# Mutating a nanobody against a GIY-YIG domain protein

The target is a GIY-YIG domain-containing protein from an Alphaproteobacteria bacterium.

Target sequence: MQEHVYWVYILFDTRAGETYIGVTNDLKRRVFEHKMELISGFTKDKHIHKLGYYEEYKYIDNAIAREKALKKWKRAWKYRLIESMNPEWKDLASDLDEYIANVSGV

Starting nanobody, numbered sequentially along the chain: EVQLQASGGGLVQPGGSLRLSCAASGITSRIIELSWYRQAPGKQREVVATILSDGVPLYQDSVEGRFTISRDMAKNTVYLQMNSLKPEDTAVYFCNALVVGGFYSNYWGQGTQVTVSS

The predicted pose of the binder on its target:
Amino acid sequence: MQEHVYWVYILFDTRAGETYIGVTNDLKRRVFEHKMELISGFTKDKHIHKLGYYEEYKYIDNAIAREKALKKWKRAWKYRLIESMNPEWKDLASDLDEYIANVSGV
Amino acid sequence: EVQLQASGGGLVQPGGSLRLSCAASGITSRIIELSWYRQAPGKQREVVATILSDGVPLYQDSVEGRFTISRDMAKNTVYLQMNSLKPEDTAVYFCNALVVGGFYSNYWGQGTQVTVSS
């Protein structure tokens, strides 16, 4: 595979709760790693592991710039952004395969 | 190629008003988010207002009630109506568009100077 894909994503613990913003080249694996860290008690901070929102980028510099911008957003703004894709605050990790198939299939 | 052209800046007295416009050209993808940022001398660029794809506007606390973001989707143009301007609003103002067509992409306009002084 020569083409690279990058993801900006937002994790959450509860509706209107704590959030975590990251960049990765493998969203499914990264979300799985966050969930494994929670289960093992590996991270002691937020226990933030549900996938609330994501954006797919072709170029890493654009993904990094977006991540930095979102980290400066107010909490309420991040909640509205999540709701624009995920109004019911579901854990989108269970839908990743379906979402990817729909985007690439059409 | 997507290009953003911001205009409408100028010199005004405190209490005055300005209307910024940002016209996007070359848009072939769906617009997700349109935003205004500003950068004062010696400060980091900060978001001022954002309008999301569902039309909901979001404002920085320091401008809420004074500034109004709006959009004309037929013209791919975002506006910032700035009322009750204060010297603290002096900055270069930039527009930004987030679009998606398979991949997400951000585009920045050139800045337009807003100066509020007595």
């Amino acid at each position: 595979m020569q083409e690279h894909v990058y993801w900006v994503y937002i994790l959450f613990d509860t509706r209107a709760g704590e959030t975590y913003i990251g960049v990765t080249n493998d969203l499914k694996r990264r979300v799985f790693e966050h969930k494994m860290e929670l289960i093992s008690g590996f991270t002691k901070d937020k226990h933030i592991h549900k996938l609330g929102y994501y954006e797919e980028y072709k170029y890493i510099d654009n993904a990094i710039a977006r991540e930095k911008a979102l980290k400066k957003w107010k909490r309420a703004w991040k909640y509205r952004l999540i709701e624009s894709m995920n109004p019911e605050w579901k854990d989108l990790a269970s839908d990743l395969d379906e979402y990817i198939a729909n985007v690439s299939g059409v | 190629e997507v290009q953003l052209q911001a205009s409408g800046g100028g010199l005004v007295q405190p209490g005055g008003s300005l209307r910024l416009s940002c016209a996007a050209s070359g848009i072939t993808s769906r617009i997700i988010e349109l935003s205004w940022y500003r950068q004062a001398p010696g400060k980091q660029r900060e978001v001022v207002a954002t309008i999301l794809s569902d039309g909901v506007p979001l404002y920085q606390d320091s401008v809420e009630g004074r500034f109004t973001i709006s959009r004309d989707m037929a013209k791919n143009t975002v506006y910032l109506q700035m009322n009750s301007l204060k010297p603290e609003d002096t900055a270069v103002y930039f527009c930004n568009a987030l679009v998606v067509g398979g991949f997400y992409s951000n585009y920045w306009g050139q800045g337009t100077q807003v100066t509020v002084s007595s």

All structures and binding outcomes here are computed predictions, not measurements.

## Trial 1: Y104S/N106E

Q: In the binder's CDR3, Y104 packs against target E55, E56 and Y57 and shares a backbone hydrogen bond with E56. Binder N106 grazes Y57. Is Y104S/N106E predicted to be beneficial, detrimental or neutral?

A: Detrimental. Serine keeps the backbone bond and adds another hydrogen bond to E56, but packs only against Y57, while E106 has no stable contact. Lost ring packing is a plausible cause, though the mutations are not separated.

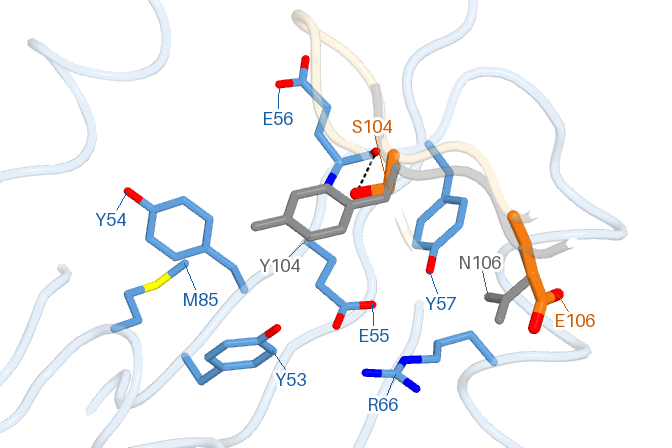
Y104S/N106E near target E55, E56 and Y57, with old side chains gray, new ones orange and target residues blue. Throughout, dashed lines are the polar contacts of just the one model drawn; the description keeps to bonds found in a majority of the models.

## Trial 2: N106Q

Q: The starting design remains the parent, the best so far. What verdict would you predict for N106Q, at the binder position skimming target Y57?

A: Neutral; predicted binding is about flat. Glutamine only brushes target Y57 and R66, suggesting a peripheral position.

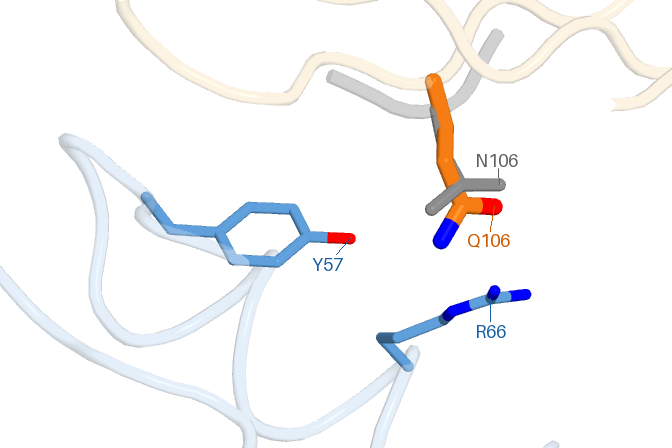
N106Q beside target Y57 and R66.

## Trial 3: L52S

Q: Binder L52, in CDR2, rests against target R80 and L81. Does L52S reduce predicted affinity?

A: Yes, sharply. The variant cannot be placed reliably on the target. Serine is probably too short to cover this helical patch.

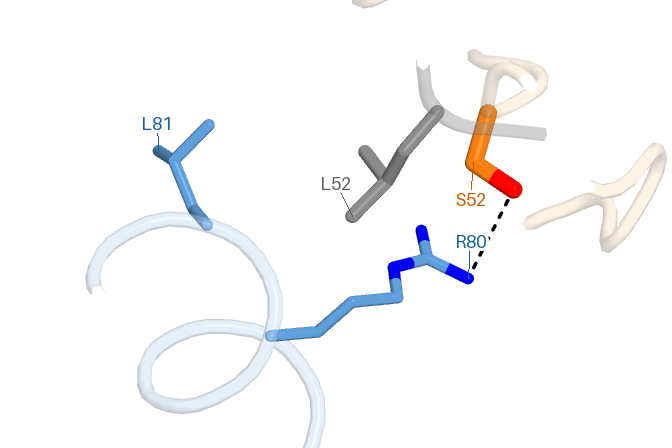
L52S beside target R80 and L81.

## Trial 4: I32V

Q: Binder I32, in CDR1, has no consistent target contact. Is I32V predicted to strengthen or weaken binding?

A: It is predicted to strengthen it, and this variant becomes the parent. Valine, one carbon smaller, also lacks a stable contact, so contacts do not explain the gain.

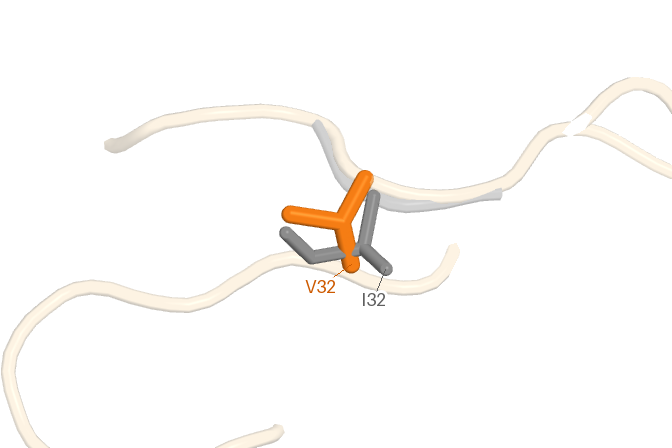
I32V, with no target residue near enough to draw.

## Trial 5: Y104V

Q: Assume Y104V replaces the binder tyrosine lying along target E55, E56 and Y57. Is binding predicted to drop?

A: Yes, it is predicted to drop steeply, and no dependable binding mode emerges. Valine is hydrophobic but probably cannot span this strand as the ring does.

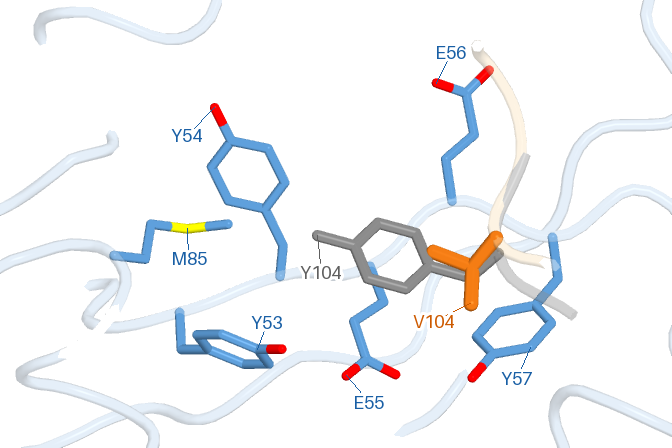
Y104V beside target E55, E56 and Y57.

## Trial 6: L52R

Q: L52R puts a long, charged side chain where the binder's leucine meets target R80 and L81. Which prediction fits: beneficial, detrimental or neutral?

A: Neutral, so the parent keeps leucine. Arginine packs against L81 and hydrogen-bonds to target S84, but approaches the similarly charged target R66. Binder Y37 gains contact with target A69. Unlike serine, arginine seems long enough to preserve useful packing.

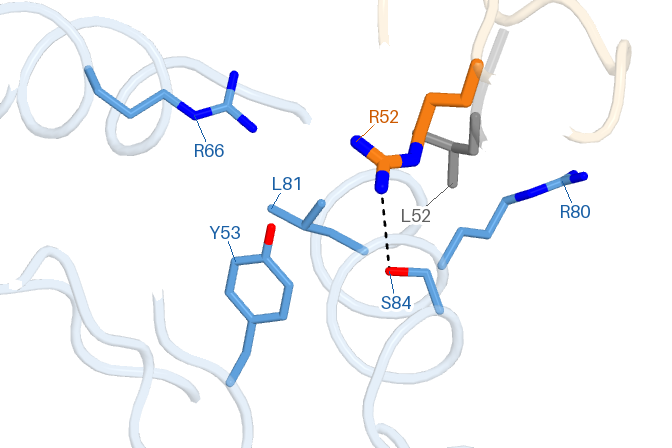
L52R among target R66, R80, L81 and S84.

## Trial 7: Y104N

Q: Y104N exchanges the binder's ring on target E55, E56 and Y57 for a small amide. What is your verdict?

A: Strongly unfavourable; predicted binding falls a long way. The bound arrangement is uncertain, but polarity apparently cannot replace the ring's broad surface.

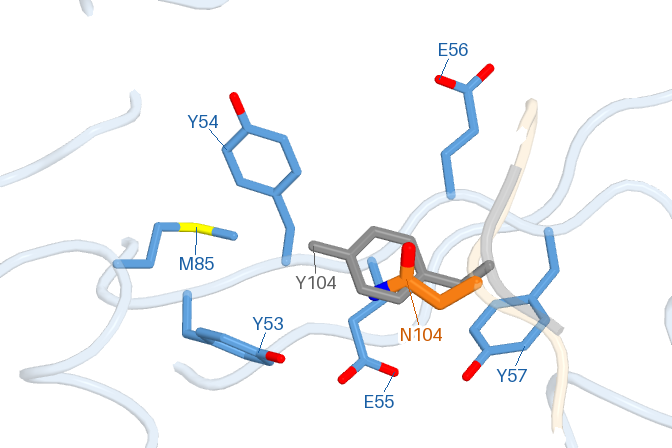
Y104N laid onto the parent's pose, beside target E55, E56 and Y57.

## Trial 8: Y59Q/L98N

Q: The backbone of binder Y59, in CDR2, hydrogen-bonds to target K74. Binder L98, in CDR3, lightly contacts target E55, Y57 and R66. Does Y59Q/L98N reduce predicted affinity?

A: Yes, greatly, leaving no trustworthy model of the complex. Either original side chain may support the binder's loops, but their effects cannot be separated.

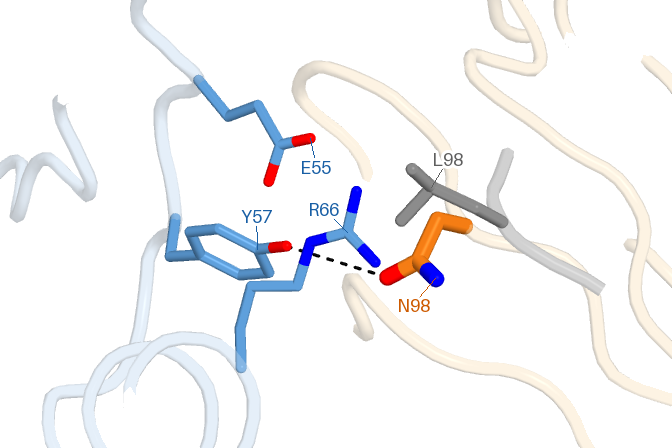
L98N near target E55, Y57 and R66.

## Trial 9: F103Y/Y104V

Q: Binder F103, in CDR3, contacts target V5, E56, Y57 and K58, and neighbouring Y104 covers target E55 through Y57. Is F103Y/Y104V predicted to strengthen or weaken binding?

A: It is predicted to weaken it severely, with no reliable placement. Y104V is already very damaging alone, so this says little about the added hydroxyl at 103.

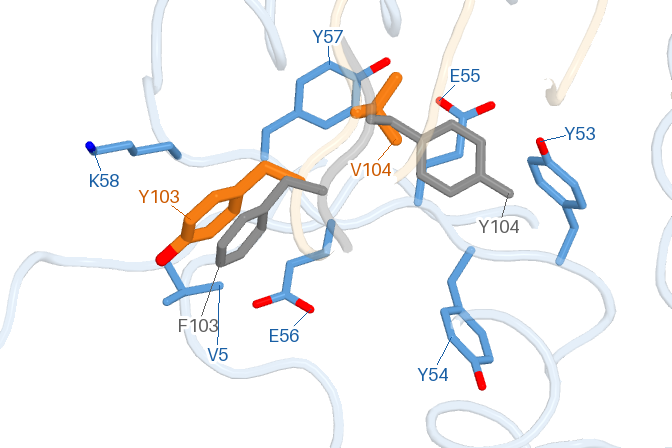
F103Y/Y104V near target V5 and E55 through K58.

## Trial 10: G102R

Q: Binder G102, in CDR3, just reaches target E56. If G102R is introduced, is binding predicted to drop?

A: No, it is predicted to rise, and G102R joins I32V in the parent. Arginine forms a salt bridge with E56 and packs against target V103. Both probably help, as glycine offers neither charge nor reach.

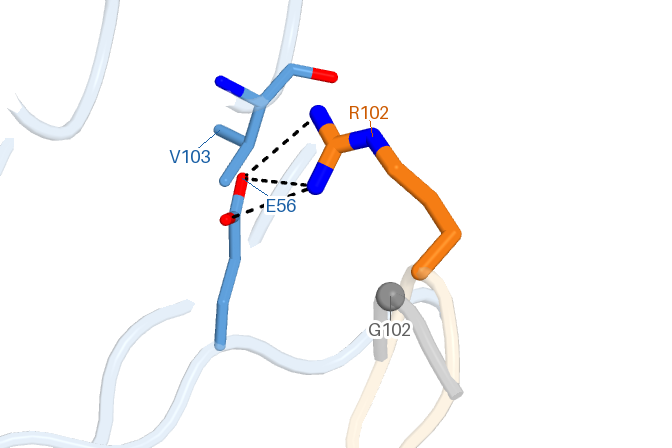
G102R beside target E56 and V103.

## Trial 11: Y104T

Q: Y104T puts a short, branched alcohol where the binder's tyrosine covers target E55, E56 and Y57. Is the predicted effect beneficial, detrimental or neutral?

A: Highly detrimental. Threonine keeps the backbone pairing and adds a hydrogen bond to E56, but packs only against Y57. Binder Q44 also loses its hydrogen bond to target K72, and binder R102 its packing against target V103. Again, extra hydrogen bonding seems a poor trade for the ring.

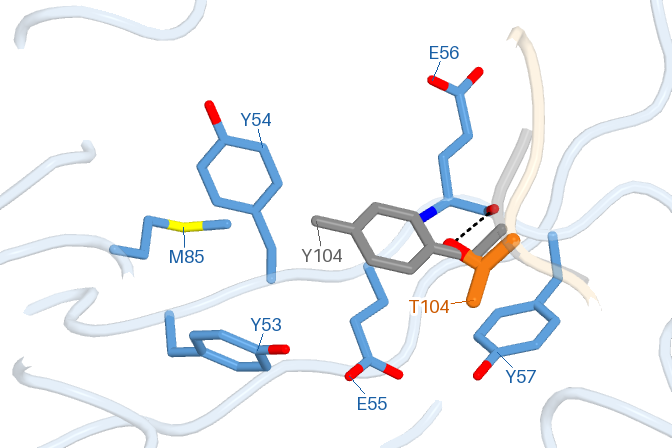
Y104T beside target E55, E56 and Y57.

## Trial 12: V100K/N106E

Q: In CDR3, binder V100 has no lasting target contact, and N106 grazes target Y57. What verdict would you give V100K/N106E?

A: Favourable; predicted binding goes up, and both mutations enter the parent. K100 takes over the salt bridge to target E56 from binder R102, which also stops packing against target V103. E106 makes no stable contact, and binder E33 now lies near the similarly charged target E55. Lysine may be better placed to pair with E56, but neither mutation is tested alone.

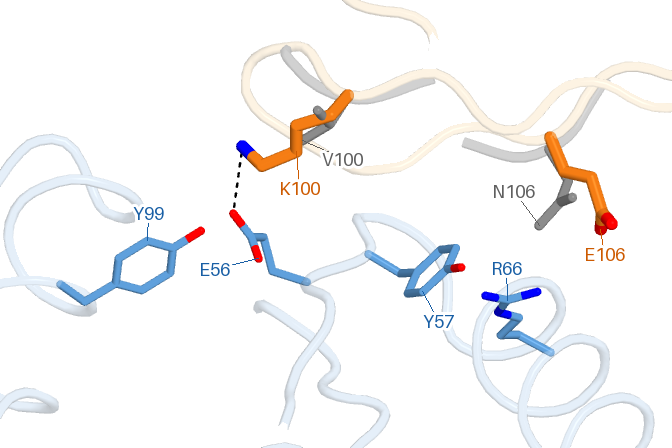
V100K/N106E near target E56, Y57, R66 and Y99.

## Trial 13: E33Y/Y104I

Q: Binder E33, in CDR1, forms a salt bridge with target R66, touches W73 and sits near E55. Binder Y104 covers target E55 through Y57. Does E33Y/Y104I reduce predicted affinity?

A: Yes, by a wide margin. Y33 hydrogen-bonds to target R66 and packs against R66, W73 and L81. I104 retains tyrosine's partners, and binder K100 gains a hydrogen bond to target Y99. Losing the salt bridge, the ring at 104, or both may outweigh these contacts.

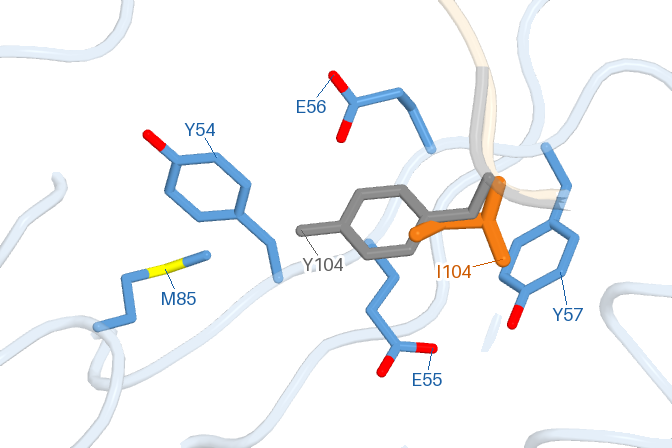
Y104I beside target E55, E56 and Y57.

## Trial 14: L58F

Q: Binder L58, in CDR2, nestles against target W77 and R80. Is L58F predicted to strengthen or weaken binding?

A: It is predicted to weaken it. Phenylalanine touches the same residues, but binder Y59 loses its backbone hydrogen bond to target K74. The bulkier ring may displace the adjacent backbone.

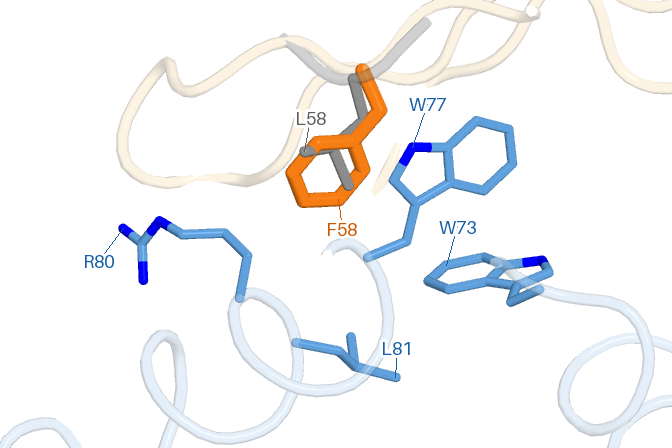
L58F beside target W77 and R80.

## Trial 15: E33K/L98Y

Q: Binder E33 pairs with target R66 and touches W73, while binder L98 skims target E55, Y57 and R66. With E33K/L98Y, is binding predicted to drop?

A: Yes, it is predicted to drop heavily, and no convincing complex forms. Lysine may repel R66, or tyrosine may crowd the interface; this trial cannot distinguish them.

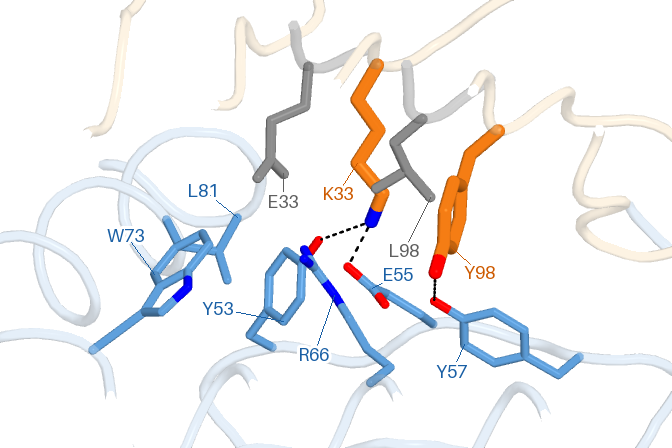
E33K/L98Y near target E55, Y57, R66 and W73.

## Trial 16: K100N/F103S

Q: Binder K100 pairs with target E56, and binder F103 lies against target V5, E56, Y57 and K58. Is K100N/F103S predicted to be beneficial, detrimental or neutral?

A: Detrimental. N100 has no stable contact, S103 reaches only E56 and Y57, and binder R102 loses a hydrogen bond to the backbone of target V103. Lost charge pairing and reduced packing could each contribute.

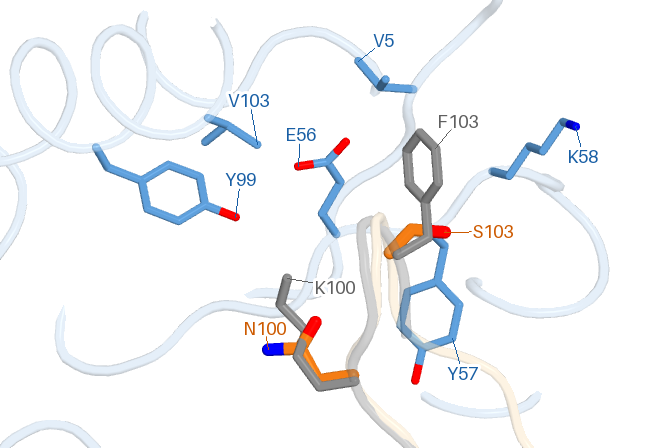
K100N/F103S near target V5, E56, Y57, K58 and V103.

## What the predictions favour

The best design carries I32V/V100K/G102R/N106E and is predicted to bind far better than the start.

Final sequence: EVQLQASGGGLVQPGGSLRLSCAASGITSRIVELSWYRQAPGKQREVVATILSDGVPLYQDSVEGRFTISRDMAKNTVYLQMNSLKPEDTAVYFCNALVKGRFYSEYWGQGTQVTVSS

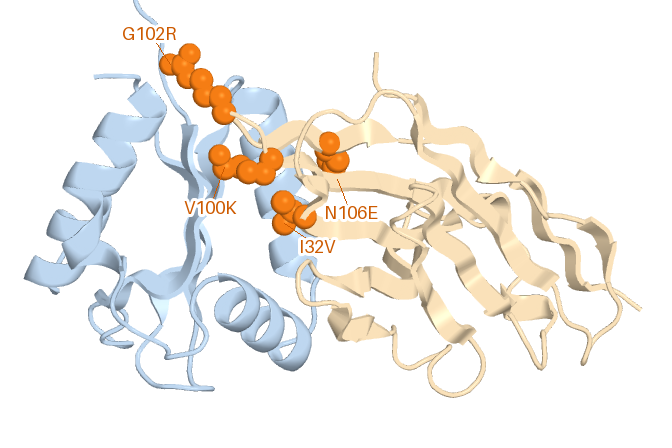
The final complex, with the target pale blue, the binder pale orange and the mutated side chains as orange spheres.

Along the target's E55–Y57 strand, the predictions favour binder Y104, with its ring packing and backbone bond, and probably a large ring at 103. Every variant replacing Y104 fares worse. They also favour a positive CDR3 side chain that reaches target E56, first supplied by R102 and finally by K100.

Against target W77, R80 and L81, they favour leucine over phenylalanine at binder 58, and leucine or arginine over serine at 52. The best design also keeps salt bridges from binder E33, D54 and D61 to target R66, R80 and K74, respectively, though none is tested in isolation. Valine is preferred at binder 32 for unexplained reasons, while 106 appears tolerant.

The predictions argue against trading broad packing for small polar side chains. On the weaker evidence of paired mutations, they also discourage disturbing binder E33, Y59 or L98.